Client: The target is an HPF/RaiA family ribosome-associated protein from Gammaproteobacteria: MHIEINAADGVERSAALDDHIRERLERVERHHGNRLTQIIVHLKDTNARKGGVDKLCGMEARPTGLDPISVHAVDTDIYLAVRDASEKLDRAIEHRLGRQAAGQ

The starting nanobody is: QVQLVESGGGLVRTGGSLRLSCAASGSGANILLAKWYRQAPGLQREWIATIAFNGLRGYASSVEGRFTGSRENEETVYLYLNNLEPEDTAVYYCEVTVAVGMATYWGQGTQVTVSS

Computed backbone of the complex, before any changes:
Amino acid sequence: MHIEINAADGVERSAALDDHIRERLERVERHHGNRLTQIIVHLKDTNARKGGVDKLCGMEARPTGLDPISVHAVDTDIYLAVRDASEKLDRAIEHRLGRQAAGQ
Amino acid sequence: QVQLVESGGGLVRTGGSLRLSCAASGSGANILLAKWYRQAPGLQREWIATIAFNGLRGYASSVEGRFTGSRENEETVYLYLNNLEPEDTAVYYCEVTVAVGMATYWGQGTQVTVSS
Repeated sequence: MHIEINAADGVERSAALDDHIRERLERVERHHGNRLTQIIVHLKDTNARKGGVDKLCGMEARPTGLDPISVHAVDTDIYLAVRDASEKLDRAIEHRLGRQAAGQ
Repeated sequence: QVQLVESGGGLVRTGGSLRLSCAASGSGANILLAKWYRQAPGLQREWIATIAFNGLRGYASSVEGRFTGSRENEETVYLYLNNLEPEDTAVYYCEVTVAVGMATYWGQGTQVTVSS
């Protein structure tokens, strides 16, 4: 499973942030990695000023042969936005793929 | 393409109230985050409020307690301006980030004028 990380203007991309993203996606990879080709992570800081509710994280999972699954989270802290988005993604994939298996 | 329209500005007396509206239209116009700014003549644009889709809110100290942001639905946010004073006179702008592409758009601005 390939992980692509895209940071928009305003987000300082660092090794620490990259490591955090990959660590938070370990559960998603462990649970669903053999059915996904890619996860794309989008980071945005909509206000460079300190202390605002400004940090967005979008995550898109690409299941083999199915439409992409997208989730979003927002927070004052980009690390929390990433954590929240990864948890939403894990649940969204389980719902989509579990439901399809059950409905056959 | 997403388009934004601000409305609700106007002329009010000191102590008055207004409700500003910011409405997004177009494919994928679900608002994740909205921000309100204002710009008085000769001054720099000032951030005043942030409204996140998850319920988080932020306000500049100059307006906290007087202005309240709310989210009407996935495409519309409001800013309630209460206890207005002449120094609140400005053009008010909304900036929204929408779900599709996490793209950011600006409205055209709406004039608020507070008289003595």

How does it sit?

Consultant: Structures and outcomes here are computed, not measured, and numbering is sequential along each chain. The binder's CDR1 touches target Thr46, Asp54, Leu56 and His72. CDR2 spans target loop residue Val53 and strand residues Ala73 and Val74, while CDR3 meets His42, Lys44, Leu56 and His72. Each variant is built on the baseline, the best design so far.

Client: Is this binder improved by R57T+T97I? Its Arg57 grazes target Val53, and Thr97 grazes Lys44, Thr46 and Leu56.

Consultant: It appears not; predicted binding worsens. Ile97 packs against target Thr46 and Leu56, but Thr57 makes no steady contact. Either substitution could be responsible.

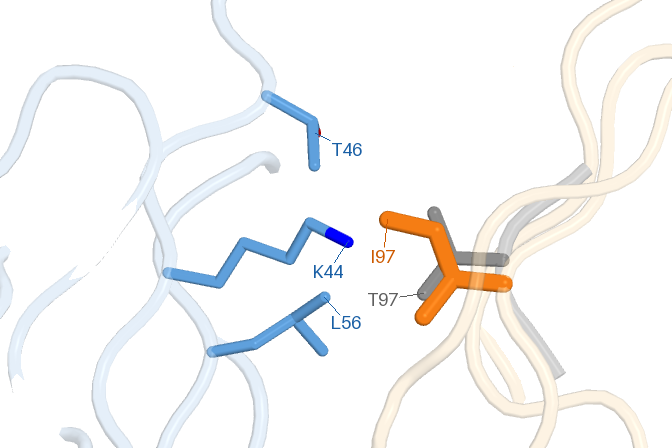
T97I beside target Lys44, Thr46 and Leu56, with the old side chain gray, the new orange and the target blue. The close-ups each come from a single predicted structure, whose polar contacts are dashed; only those that persist from model to model count as bonds in the text.

Client: Could L33I+T50P cost the binder some grip? Leu33 rests on target Thr46, and Thr50 on Val53.

Consultant: Yes, the predicted grip loosens greatly, and no reliable pose emerges. Proline may distort the strand leading into CDR2, though isoleucine's branching could also fit poorly.

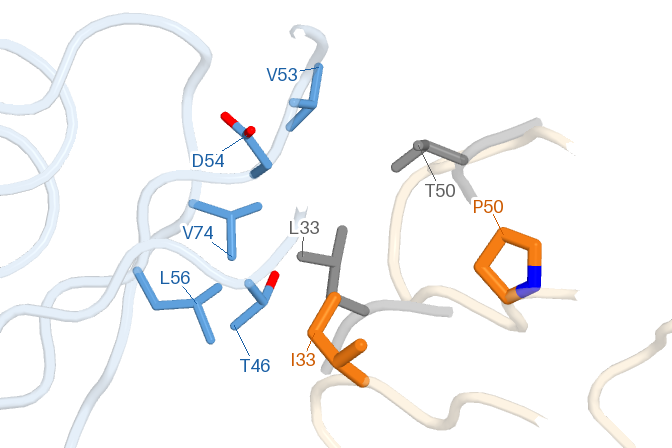
L33I+T50P with target Thr46, Val53, Asp54, Leu56 and Val74.

Client: Does L33F+A99S bind better than the baseline? Leu33 contacts target Thr46, and Ala99 brushes His72.

Consultant: No, computed binding declines sharply, leaving the placement uncertain. Position 33 may be sensitive to shape, but serine's share is unknown.

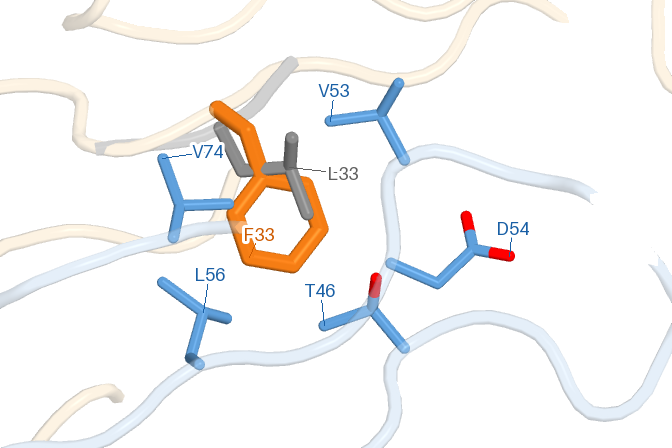
L33F overlaid on the baseline pose, with target Thr46, Val53, Asp54, Leu56 and Val74.

Client: Does N54V raise, lower or preserve binding? The binder's Asn54 lies against target Val74 and hydrogen-bonds to its backbone.

Consultant: It lowers predicted binding greatly, with no dependable pose. Valine's side chain cannot make that bond, and its branching may strain the CDR2 turn.

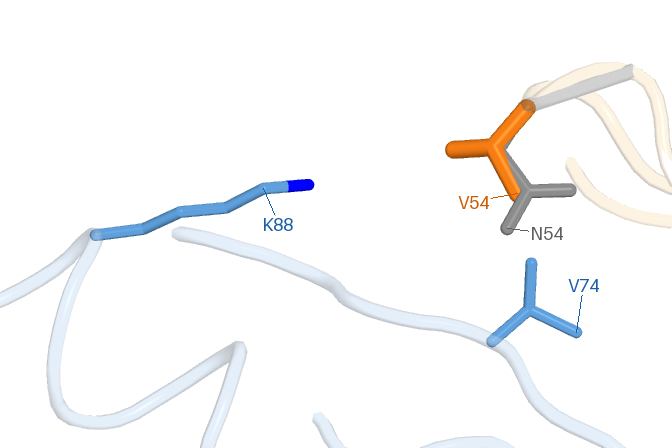
N54V overlaid on the baseline pose, with target Val74 and Lys88.

Client: Would T50Q+N54F beat the baseline? Thr50 touches target Val53, and Asn54 holds Val74.

Consultant: Probably not; it is expected to fall far short, and the complex is unresolved. Losing asparagine again is a plausible cause, though Gln50 may contribute.

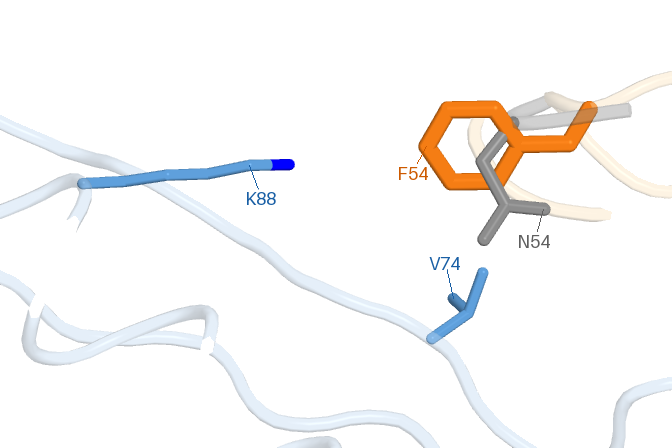
N54F near target Val74 and Lys88.

Client: Is the binder improved by L32F+R57P? Leu32 sits against target Leu56 and His72, while Arg57 skims Val53.

Consultant: It appears not; modelled binding is far worse, with no trustworthy arrangement. The ring might crowd the target's strands, or proline might bend the binder's backbone.

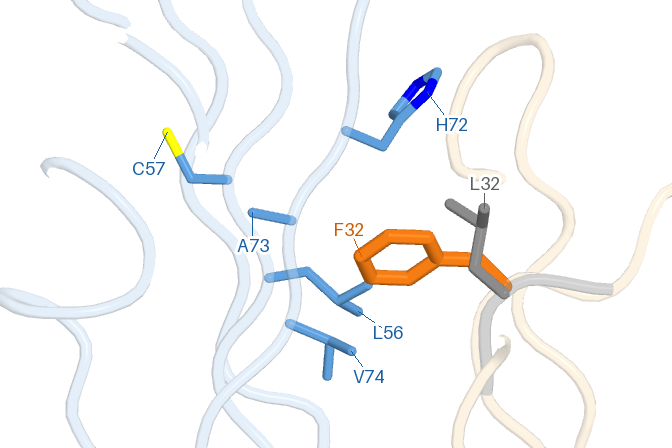
L32F overlaid on the baseline pose, with target Leu56, His72, Ala73 and Val74.

Client: Could T50I+F53P weaken the hold? Thr50 meets target Val53, and Phe53 covers Ala73 and Val74.

Consultant: Yes, the predicted hold weakens drastically, and the binder finds no convincing position. Proline removes a broad hydrophobic face and constrains the loop, although Ile50 could matter too.

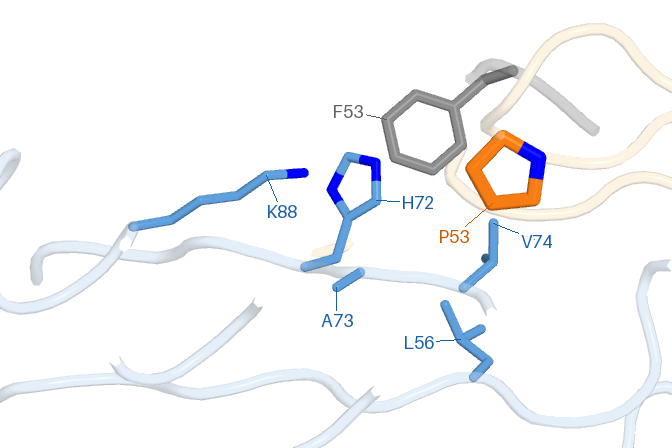
F53P near target His72, Ala73 and Val74.

Client: Does G58E+T97V bind better? Gly58 has no steady contact, and Thr97 only skirts target Lys44, Thr46 and Leu56.

Consultant: Yes, predicted binding improves, making this the baseline. Glu58 hydrogen-bonds to the backbone of target Val53, and Val97 packs against Lys44 and Leu56. The binder's Phe53 also gains His72, and Met102 gains packing on Leu43 and Lys44. A new polar anchor and a greasier residue of threonine's size could both help.

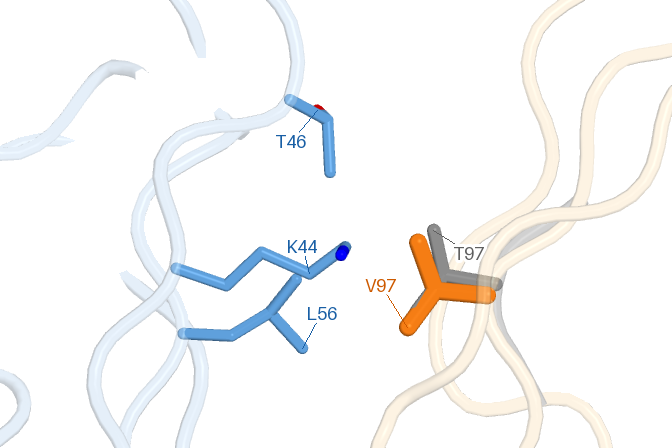
T97V beside target Lys44, Thr46 and Leu56.

Client: What does M102W do to binding? Met102 lies against target His42, Leu43, Lys44, Leu56 and His72, with a backbone hydrogen bond to Lys44.

Consultant: It lowers computed binding greatly. Trp102 reaches target Cys57 and Gly58 but loses His72 and the backbone bond, while binder Leu32 leaves target Leu56. The ring seems too bulky to let its neighbours settle.

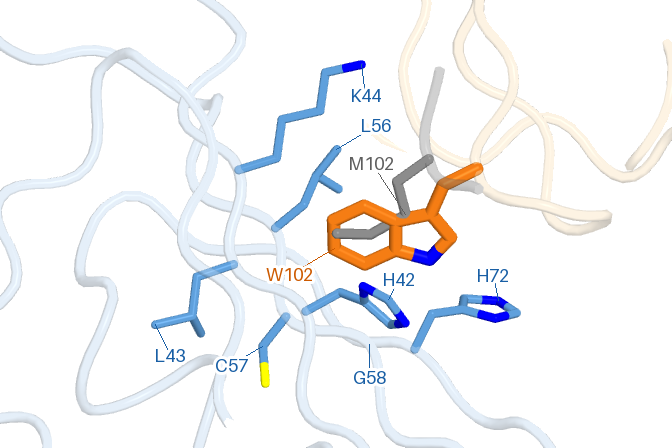
M102W among target His42, Leu43, Lys44, Leu56, Cys57, Gly58 and His72.

Client: Would A52G+N54S outdo the baseline? Both original residues touch target Val74.

Consultant: Probably not; it is predicted to fall far short, without a credible pose. Even small, polar serine may not stand in for asparagine, or glycine may loosen CDR2.

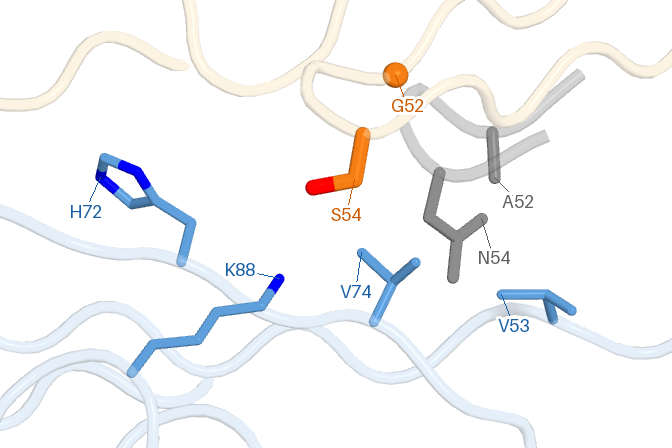
A52G+N54S near target Val53, His72, Val74 and Lys88.

Client: Is the binder improved by K35L? Lys35 hydrogen-bonds to target Thr46 and forms a salt bridge with Asp54.

Consultant: It appears so in the prediction, and this becomes the baseline. Leu35 packs against target Thr46, and framework Trp47 gains Ala48, although Leu33 leaves Thr46 and Met102 stops packing on Lys44. Lysine's polar bonds perhaps fail to repay the cost of removing its charge from water.

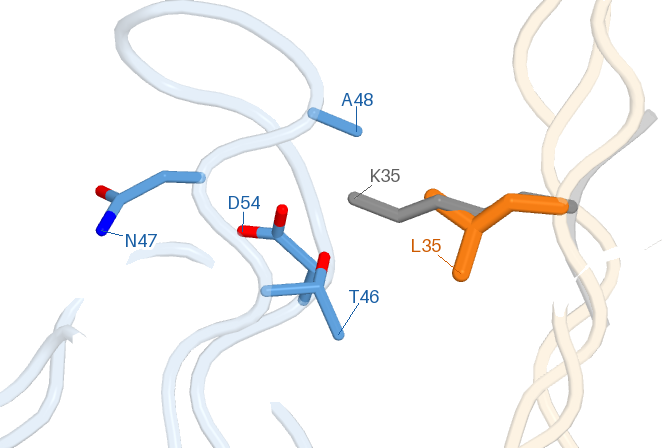
K35L beside target Thr46, Asn47, Ala48 and Asp54.

Client: Could V97S+A99M cost some grip? Val97 presses on target Lys44 and Leu56, and Ala99 grazes His72.

Consultant: Yes, the modelled grip loosens greatly. Met99 packs against target His72, but Ser97 keeps only Lys44. Binder Ala52 leaves Val74, and the hydrogen bonds from Asn54 and Met102 disappear. Lost hydrophobic cover or added bulk may shift the whole binder.

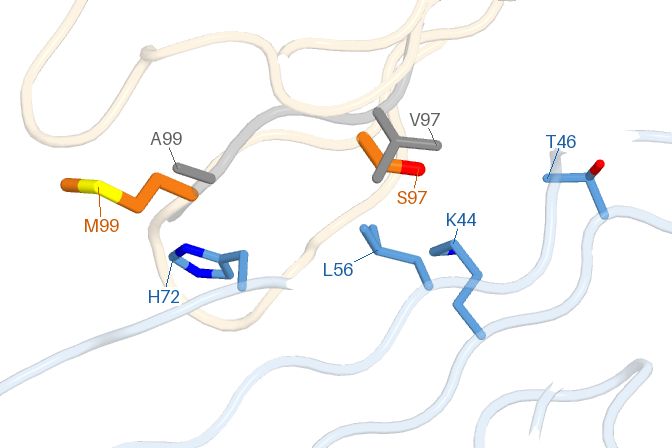
V97S+A99M with target Lys44, Thr46, Leu56 and His72.

Client: Does L33M bind better? Leu33 now rests on target Asp54 and Leu56.

Consultant: No, predicted binding declines sharply. Met33 keeps both and adds Thr46 and Val53; Met102 regains Lys44, while Ala52 loses Val74. The contacts don't readily explain the drop, though leucine's shape may matter.

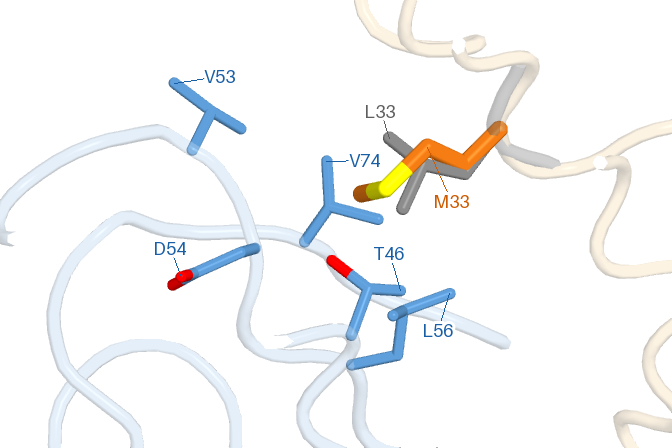
L33M among target Thr46, Val53, Asp54, Leu56 and Val74.

Client: Does L32K+F53M raise, lower or preserve binding? Leu32 contacts target Leu56 and His72, and Phe53 spans His72, Ala73 and Val74.

Consultant: It lowers expected binding greatly, and no pose is reliable. Putting a charge against target Leu56 and removing the aromatic ring are both plausible causes.

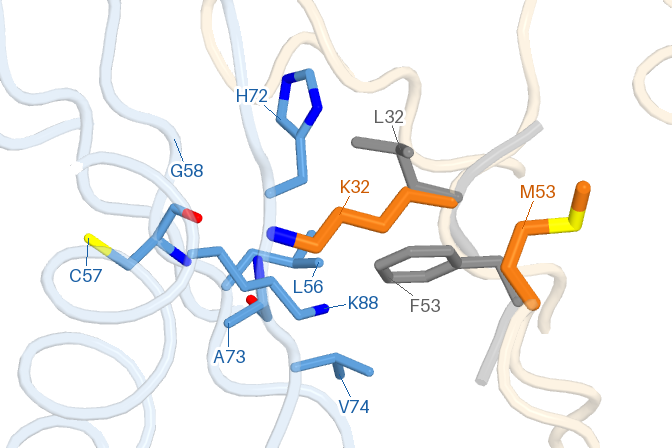
L32K+F53M overlaid on the baseline pose, with target Leu56, His72, Ala73 and Val74.

Client: Would F53L+A103T beat the baseline? Phe53 covers that same stretch, and Ala103 brushes target Lys44.

Consultant: Probably not; it is predicted to fall short. Leu53 only grazes target His72, Val74 and Lys88, and Thr103 has no steady contact. Trp47 loses Ala48, though Met102 regains Lys44. Leucine probably covers the strand less well than a flat ring, but Thr103 may share the cost.

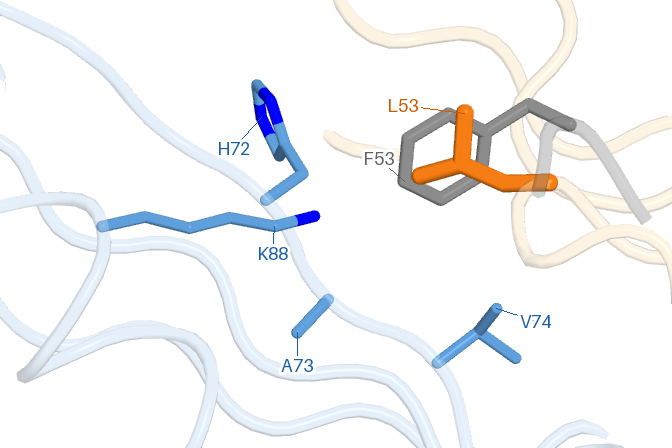
F53L near target His72, Ala73, Val74 and Lys88.

Client: Is the binder improved by L56A+M102L? Its Leu56 touches target Val53. Met102 meets target His42, Leu43, Leu56 and His72, and bonds to Lys44 through its backbone.

Consultant: It appears so; predicted binding improves, and both substitutions stay. Ala56 still touches Val53. Leu102 keeps the backbone bond and trades His72 for packing on Lys44, while Asn54 loses its hydrogen bond. Compact leucine may fit where tryptophan crowds, but Ala56 could equally supply the gain.

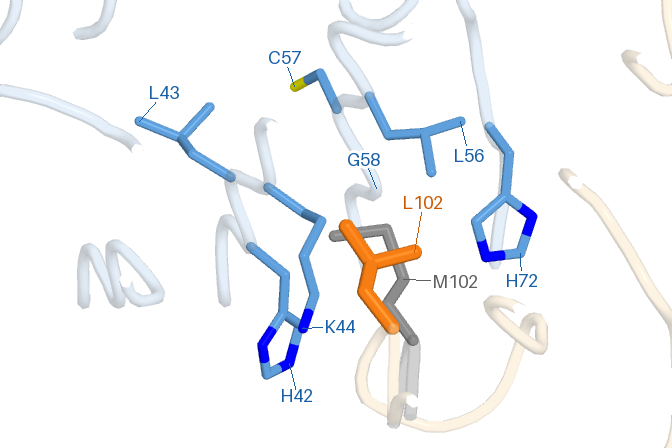
M102L among target His42, Leu43, Lys44, Leu56 and His72.

Client: Which design is best overall?

Consultant: That one, carrying K35L+L56A+G58E+T97V+M102L. It has a confidently modelled interface and is predicted to bind far better than the start: QVQLVESGGGLVRTGGSLRLSCAASGSGANILLALWYRQAPGLQREWIATIAFNGAREYASSVEGRFTGSRENEETVYLYLNNLEPEDTAVYYCEVVVAVGLATYWGQGTQVTVSS

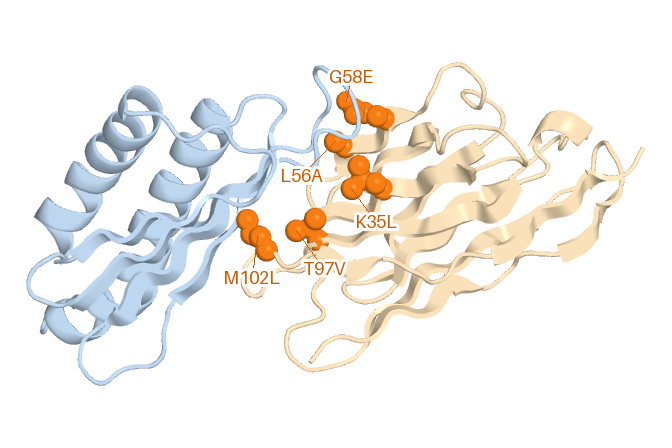
The final complex, with the target pale blue, the binder pale orange and side chains that differ from the start as orange spheres.

Client: What does this target want from a binder?

Consultant: The predictions favor moderately sized hydrophobic residues around target Leu56, supplied by binder Leu32, Leu33, Val97 and Leu102, plus Leu35 against Thr46. They favor Phe53 across target His72 to Val74, with Asn54 alongside. Every variant replacing that asparagine fares badly, yet the final design lacks its hydrogen bond, so loop shape may be what counts.

Polar anchors complete the interface. Binder Glu58 bonds to the backbone of target Val53 and forms a salt bridge with Arg49, Thr104 and the Leu102 backbone bond to Lys44, and the Ala99 backbone bonds to His72.

Single substitutions argue against lysine at binder position 35, tryptophan at 102, methionine at 33 and valine at 54. Prolines in or near CDR2 and replacements of Leu32, Thr50 or Phe53 also look unfavorable, though that evidence comes only from paired substitutions.